Researcher: The target is the Photosystem II reaction center Psb28 protein from Lamiales.

Target sequence: MVKPTIQFIQGTDELTIPDVRLTKSRDGTNGVATFKFTEPSVFDSSSVVGDITGFYMIDEEGVIQSVDVNARFVNGKPAGIEAKYIMRTPREWDRFMRFMERYSNQNGLSFIKK

Starting minibinder: DDDEEIFFLPLRGFDDDGENFMLFVERVKNKYIFRLPPRLEKYYDKIISLIKRKLKLPGRVRVERRGNTVTIIPQ

Backbone model:
């Protein structure tokens, strides 16, 4: 049984919960999910930005990954992370939505569907 | 161009025995739309305030309700 989680370094669960924004691309061919983590826990362990290997959304169906991960710095120290995931098909959209529901519930957040 | 946006907003900490939520907010043009289930009615004002803060909406908004659907319209 695989608990739904987000990781930036393989094997290390990210403990903070992001704000997520989904937008359609300008040409209408892609959907983009943008994850904004304020003070992510990956920085608590003296890890440096260079240790980040990606953005991994993990649940019982497997791993959704992205390499579009950007750190923000305040006073020369890492302070936040913004990660993006592009969805190009209805299947990718449906898979992402299943992850978001599982992830929300695992973190004690009742998922309010539209 | 009429971009569509969807926001997933974690809502925690209303009170010690309160329920925590991942709220789904949809922006269509200049309107922000979300569902407010009956069990969350007691948090209505707090939810509106949190949405305004999280999405950095202007101080003045108009709020319309239709059933369980709430629409926030920045002024």
């Amino acid at each position: 049984m695989v608990k739904p989680t987000i990781q930036f370094i393989q094997g290390t669960d990210e403990l903070t919960i992001p704000d997520v924004r989904l937008t359609k691309s300008r040409d209408g061919t892609n959907g983009v999910a943008t994850f904004k983590f304020t003070e992510p826990s990956v920085f608590d362990s003296s890890s440096v930005v260079g240790d980040i290997t990606g953005f991994y959304m993990i649940d019982e169906e497997g791993v959704i990954q992205s390499v579009d991960v950007n750190a923000r710095f305040v006073n020369g120290k890492p302070a936040g992370i913004e990660a993006k995931y592009i969805m190009r098909t209805p299947r990718e959209w449906d898979r992402f939505m299943r992850f978001m529901e599982r992830y929300s519930n695992q973190n004690g957040l009742s998922f309010i569907k539209k | 161009d009429d971009d569509e946006e969807i926001f997933f907003l974690p809502l925690r900490g209303f009170d010690d025995d309160g329920e925590n939520f991942m709220l789904f907010v949809e922006r269509v043009k200049n309107k922000y739309i979300f569902r407010l289930p009956p069990r969350l009615e007691k948090y209505y004002d707090k939810i509106i305030s949190l949405i305004k803060r999280k999405l950095k909406l202007p101080g003045r908004v108009r709020v319309e309700r239709r059933g369980n659907t709430v629409t926030i319209i920045p002024q």

All structures here are computed, and every effect on binding is a prediction from those models, not a measurement.

The first step is L9→I, in the binder's first strand. How does it fare?

Modeller: Predicted affinity is about the same. Leucine rests against target D19, while isoleucine finds no lasting partner, and binder P10 trades target I17 for L109. Leucine's contact appears dispensable here. The starting sequence remains the working design.

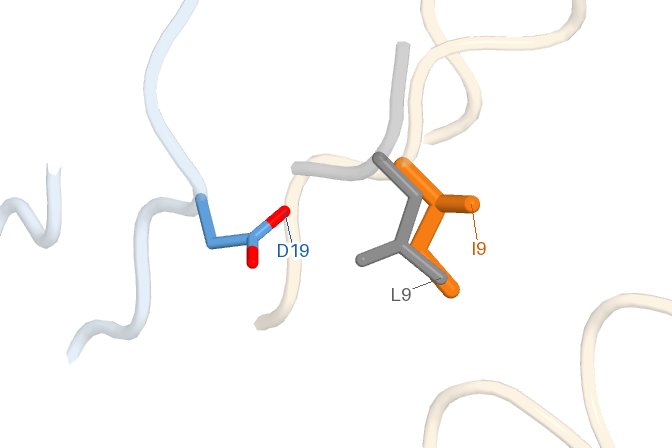
L9→I beside target D19, with the old side chain gray, the new one orange and target residues blue. Only one of the repeated predictions is pictured each time, with dashes for its possible hydrogen bonds; the description keeps to bonds found in a majority of the models.

Researcher: What about P37→L, in a loop?

Modeller: The calculation has no real preference. Proline and leucine both lie against target I112, so either seems to supply enough nonpolar surface. Proline stays.

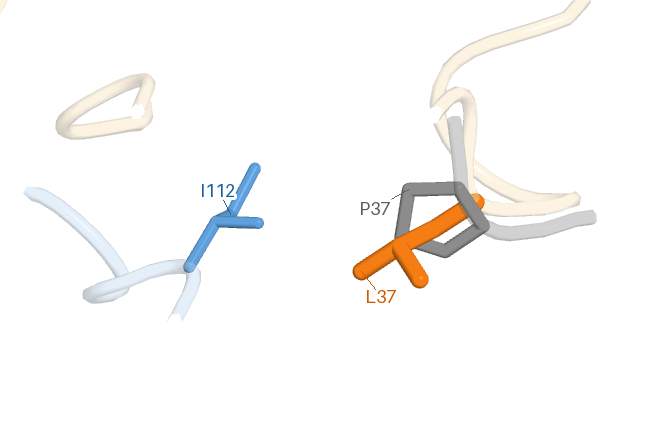
P37→L with target I112.

Researcher: And F7→V, in the first strand?

Modeller: That is expected to hurt. Valine still meets target R21, as phenylalanine does, and new contacts elsewhere with target M97, I112 and K113 do not compensate. A broad aromatic ring probably suits arginine's long chain and flat, charged tip better than a short side chain does.

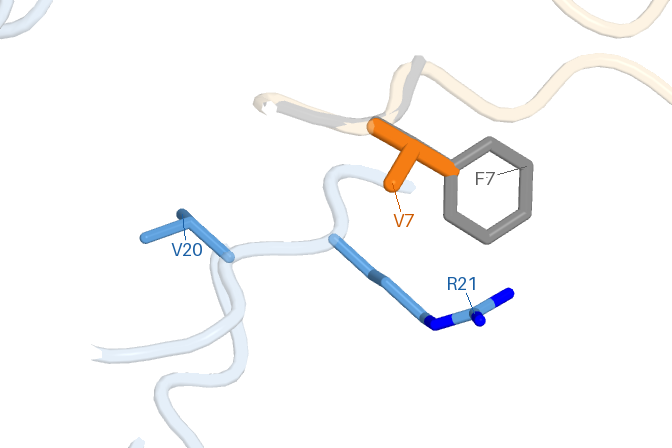
F7→V with target V20 and R21.

Researcher: What does E26→L do in the second strand?

Modeller: It is predicted to bind worse. Glutamate only grazes target K114, and leucine has no consistent partner, though binder D3 and F24 gain contacts. Losing a negative charge near that lysine may matter, but so faint a contact explains little.

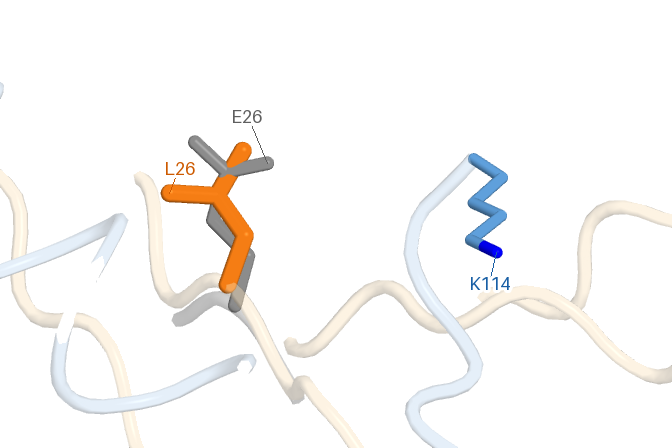
E26→L near target K114.

Researcher: How about reversing a charge in the first strand, with E4→R?

Modeller: Predicted affinity hardly moves. Glutamate brushes target L22, T23 and K24, whereas arginine ends up near the likewise positive target K114. Any repulsion seems mild, or is offset as binder L23 reaches target I112. The change is not kept.

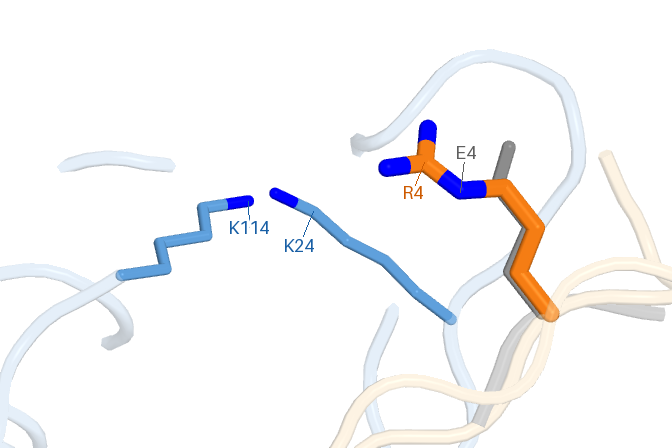
E4→R with target K24 and K114.

Researcher: Next is N20→P, in the second strand.

Modeller: The calculation strongly disfavors it, and the binder can no longer be placed reliably. N20 pairs backbone to backbone with target S110. Proline lacks the amide hydrogen and restricts the chain's shape, so it probably disrupts that pairing or the strand itself.

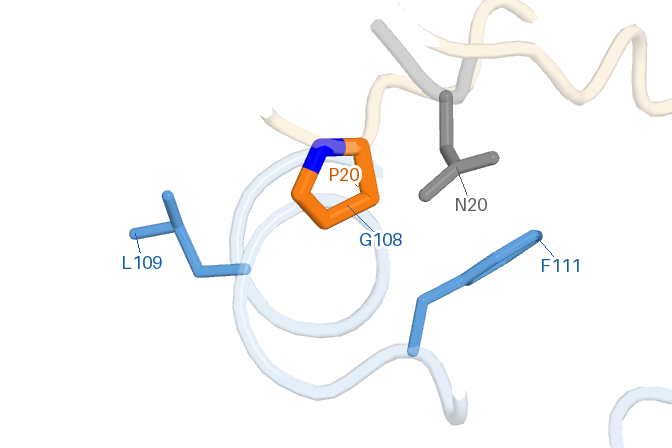
N20→P with target G108, L109 and F111.

Researcher: What happens with R12→D, in the loop between those strands?

Modeller: It is expected neither to help nor to hurt. Arginine hydrogen-bonds to the backbone of target N107 and leans on L109, and aspartate keeps neither contact. Binder F24 gains a backbone bond with target I112, among other additions that may balance the loss. Arginine stays, though it looks replaceable.

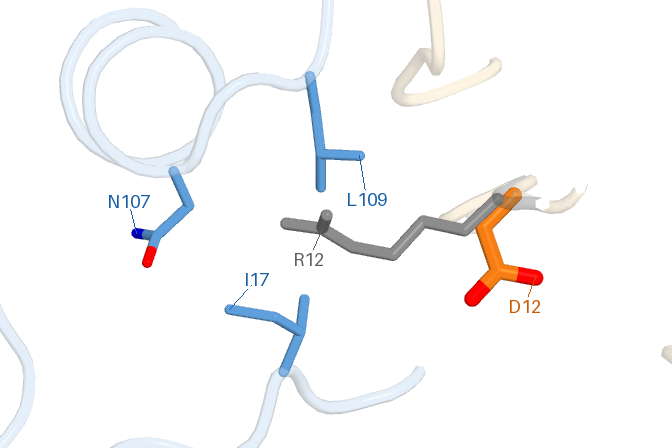
R12→D with target I17, N107 and L109.

Researcher: And P10→A, in the first strand?

Modeller: This is predicted to bind about as well. Proline sits against target I17, while alanine only skims I17 and L109. Elsewhere, binder I6 loses its side-chain contact with target L22, and contacts with target S110, I112 and K113 appear. A small side chain seems acceptable here, but the working design keeps proline.

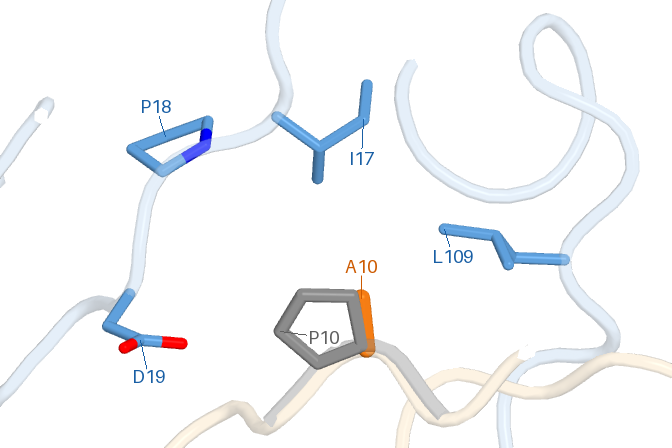
P10→A with target I17, P18, D19 and L109.

Researcher: What of F24→R, in the second strand?

Modeller: Predicted affinity is much higher, and this becomes the working design. Phenylalanine lies along target K114, while arginine makes only glancing contact with M97, I112 and K114. Binder D3 gains contact with target T23, but binder M22 loses its backbone bond to target I112, and binder P37 slips off that same residue. These contacts do not explain so large a gain.

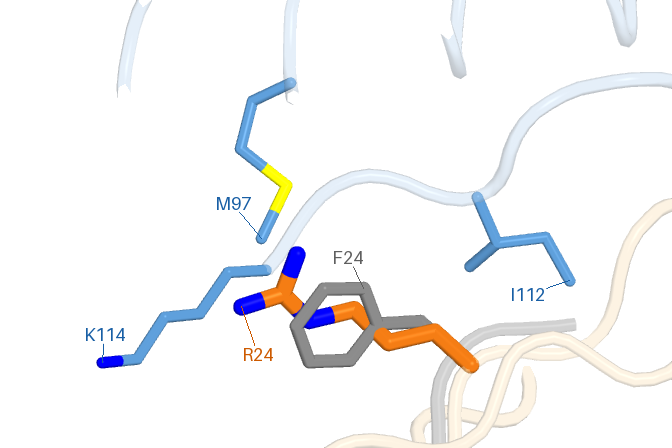
F24→R with target M97, I112 and K114.

Researcher: With R24 in place, how does L9→H fare?

Modeller: It is expected to hurt badly, and no dependable bound arrangement emerges. Leucine's contact is with target D19. Since isoleucine is tolerated without that contact, albeit in the starting design, the position may need an aliphatic side chain to support the binder's own strand, a role polar histidine would fill poorly.

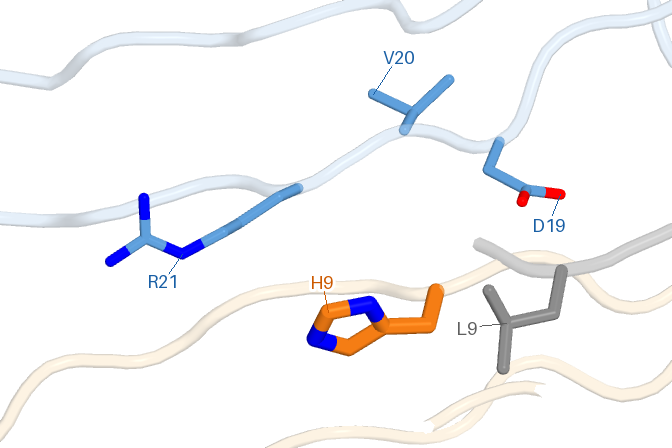
L9→H laid onto the earlier design's pose, with target D19, V20 and R21.

Researcher: And F7→E, in the same strand?

Modeller: This is predicted to bind far worse, with the binder's placement left uncertain. Glutamate could in principle pair with target R21, which phenylalanine lies against, but nothing shows it doing so. Together with valine, this suggests the position needs a large, probably aromatic surface more than an opposite charge.

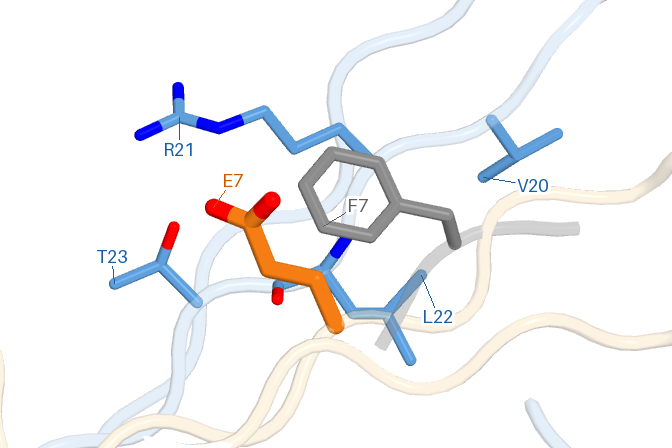
F7→E laid onto the earlier design's pose, with target V20, R21, L22 and T23.

Researcher: What does D3→W do, in the loop at the binder's N-terminus?

Modeller: The calculation favors it, and the working design now carries W3 and R24. Aspartate contacts target T23 and K24. Tryptophan keeps both, reaches target W93 and forms a backbone hydrogen bond to target K24, while binder E4 loses its own bond there. Binder M22 and P37 also recover their contacts with target I112. The large ring probably helps by extending the nonpolar interface over W93.

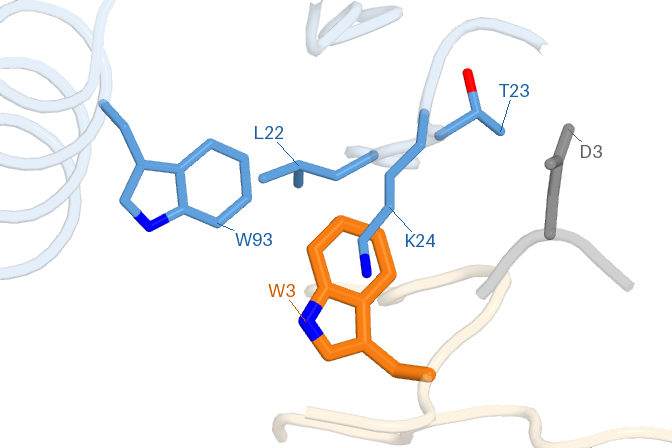
D3→W with target L22, T23, K24 and W93, the old binder laid onto the new pose.

Researcher: How about F21→Y, in the second strand?

Modeller: Predicted affinity is essentially unchanged. Both rings lie against target S110 and I112, and the added hydroxyl finds no evident hydrogen bond. The ring seems to be the useful part, and phenylalanine stays.

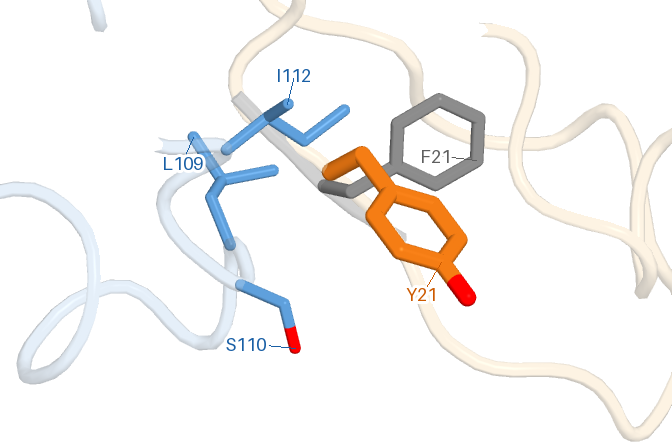
F21→Y with target L109, S110 and I112.

Researcher: And R39→L, in a loop?

Modeller: The calculation is indifferent to it. Arginine is only just within reach of target S110, and leucine makes no regular contact. The position appears peripheral, and the change is dropped.

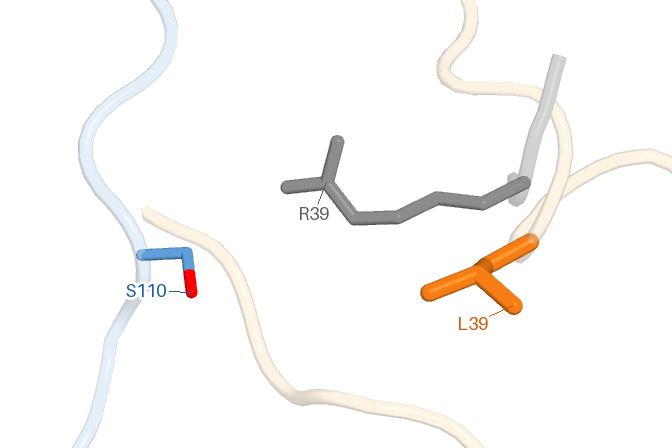
R39→L near target S110.

Researcher: What happens with E5→Q, in the first strand?

Modeller: Predicted affinity is much lower. Glutamate forms a salt bridge with target R21, whereas glutamine merely brushes R21, L22 and T23. The two are similar in size, which points to the charge. The binder's N-terminus also rearranges: W3 gives up target W93 and its bond to K24 for target S25 and N30. Binder M22 loses its backbone bond to target I112 as well.

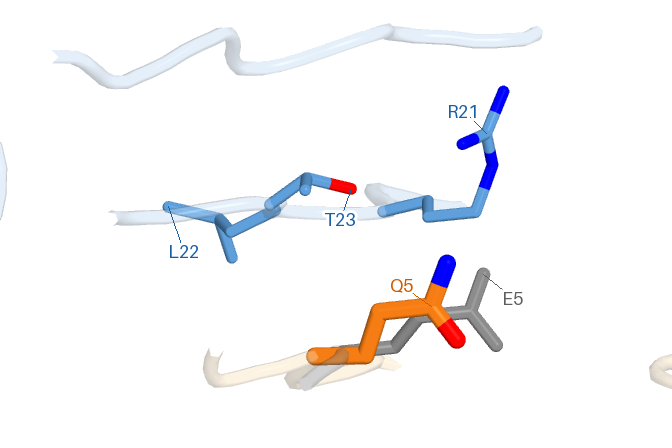
E5→Q with target R21, L22 and T23.

Researcher: Further along that strand, what about F8→M?

Modeller: It is strongly disfavored by the calculation. Phenylalanine nestles among target V20, L22, M97, M100 and F111. Methionine keeps the backbone bond to V20 but loses side-chain contact with it. Again, binder W3 leaves target W93 and binder M22 loses its bond to target I112. A rigid ring probably fills this hydrophobic pocket better than a slim, flexible chain.

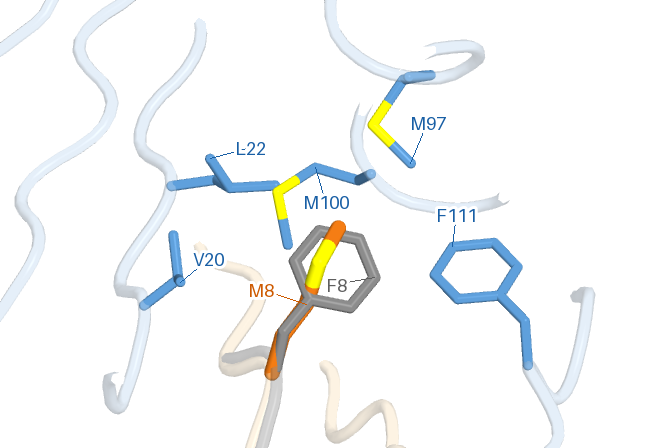
F8→M with target V20, L22, M97, M100 and F111.

Researcher: And L40→W, in a loop?

Modeller: That is predicted to bind much as before. Tryptophan settles against target I112, which leucine only grazes, but binder F21 and M22 lose their contacts with that residue. The added bulk seems to exchange one set of contacts for another, so leucine stays.

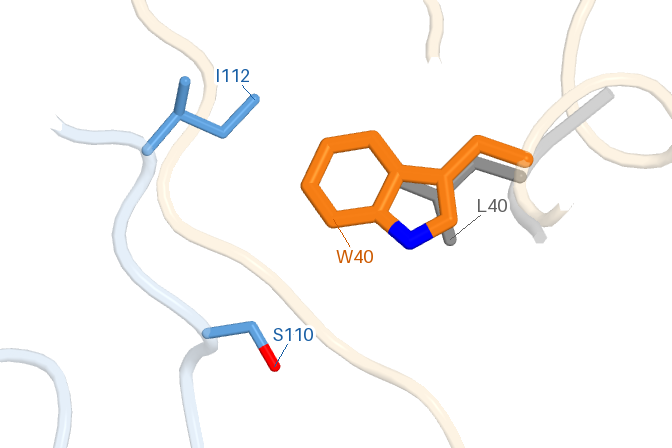
L40→W with target S110 and I112.

Researcher: What does P10→V do in the first strand?

Modeller: It is expected to hurt a great deal. In the working design, proline lies against target I17, P18 and D19. Valine meets I17 and L109 and makes a backbone hydrogen bond to D19, so it is hardly short of contacts. Alanine is tolerated in the starting design, so valine's branching may fit poorly here, though the different backgrounds make that uncertain.

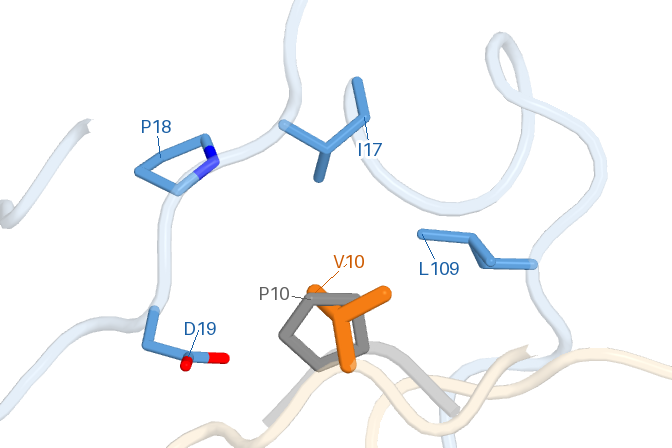
P10→V with target I17, P18, D19 and L109.

Researcher: And M22→S, in the second strand?

Modeller: This is predicted to bind much worse, and the binder shifts on the target. Methionine reaches target S104, L109 and F111 while its backbone pairs with S110 and I112. Serine loses that pairing and only skims G108, L109 and F111. Binder W3 also leaves target W93, and binder F8 leaves target M97. The long nonpolar side chain likely anchors the strand.

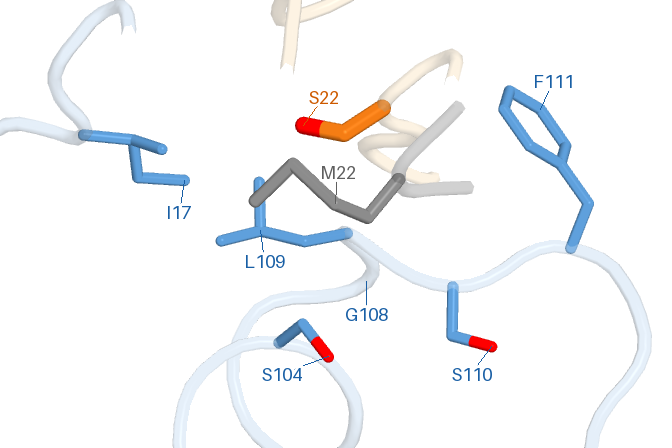
M22→S with target I17, S104, G108, L109, S110 and F111.

Researcher: Which design comes out best overall?

Modeller: The one carrying D3→W/F24→R. Its predicted affinity is much higher than the starting design's, and its interface is modelled with confidence.

Final sequence: DDWEEIFFLPLRGFDDDGENFMLRVERVKNKYIFRLPPRLEKYYDKIISLIKRKLKLPGRVRVERRGNTVTIIPQ

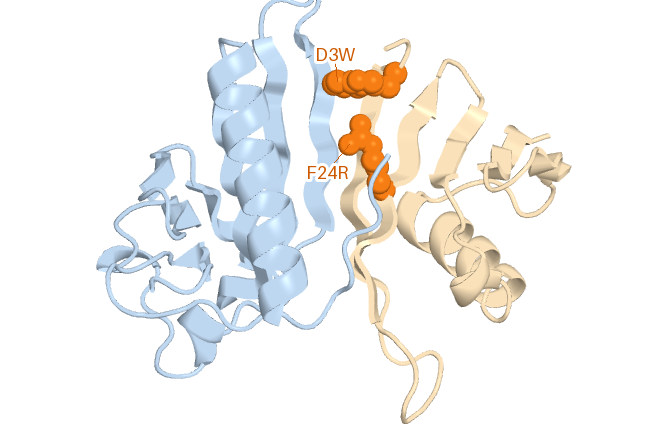
The whole final complex, with the target pale blue, the binder pale orange and the side chains that differ from the start as orange spheres.

Researcher: So what does this target want from a binder?

Modeller: The predictions favor strand pairing along two stretches of the target. The backbones of binder I6 and F8 pair with target L22 and V20, and those of binder N20 and M22 with target S110 and I112. Large nonpolar side chains anchor this arrangement: phenylalanine at binder position 8 in the pocket around target M97 and M100, and methionine at 22 against target L109 and F111. Target R21 is best met by both a negative charge at binder position 5 and an aromatic ring at 7.

Tryptophan at binder position 3 is favored, apparently for reaching target W93. Arginine is strongly preferred to phenylalanine at 24, and glutamate is preferred to leucine at 26, both for unclear reasons. Binder positions 4, 12, 21, 37, 39 and 40 tolerate the changes tried without a predicted gain.

The calculations argue against proline at binder position 20, histidine at 9 and valine at 10, and against neutralizing E5 or replacing F7, F8 or M22 with slimmer or polar side chains.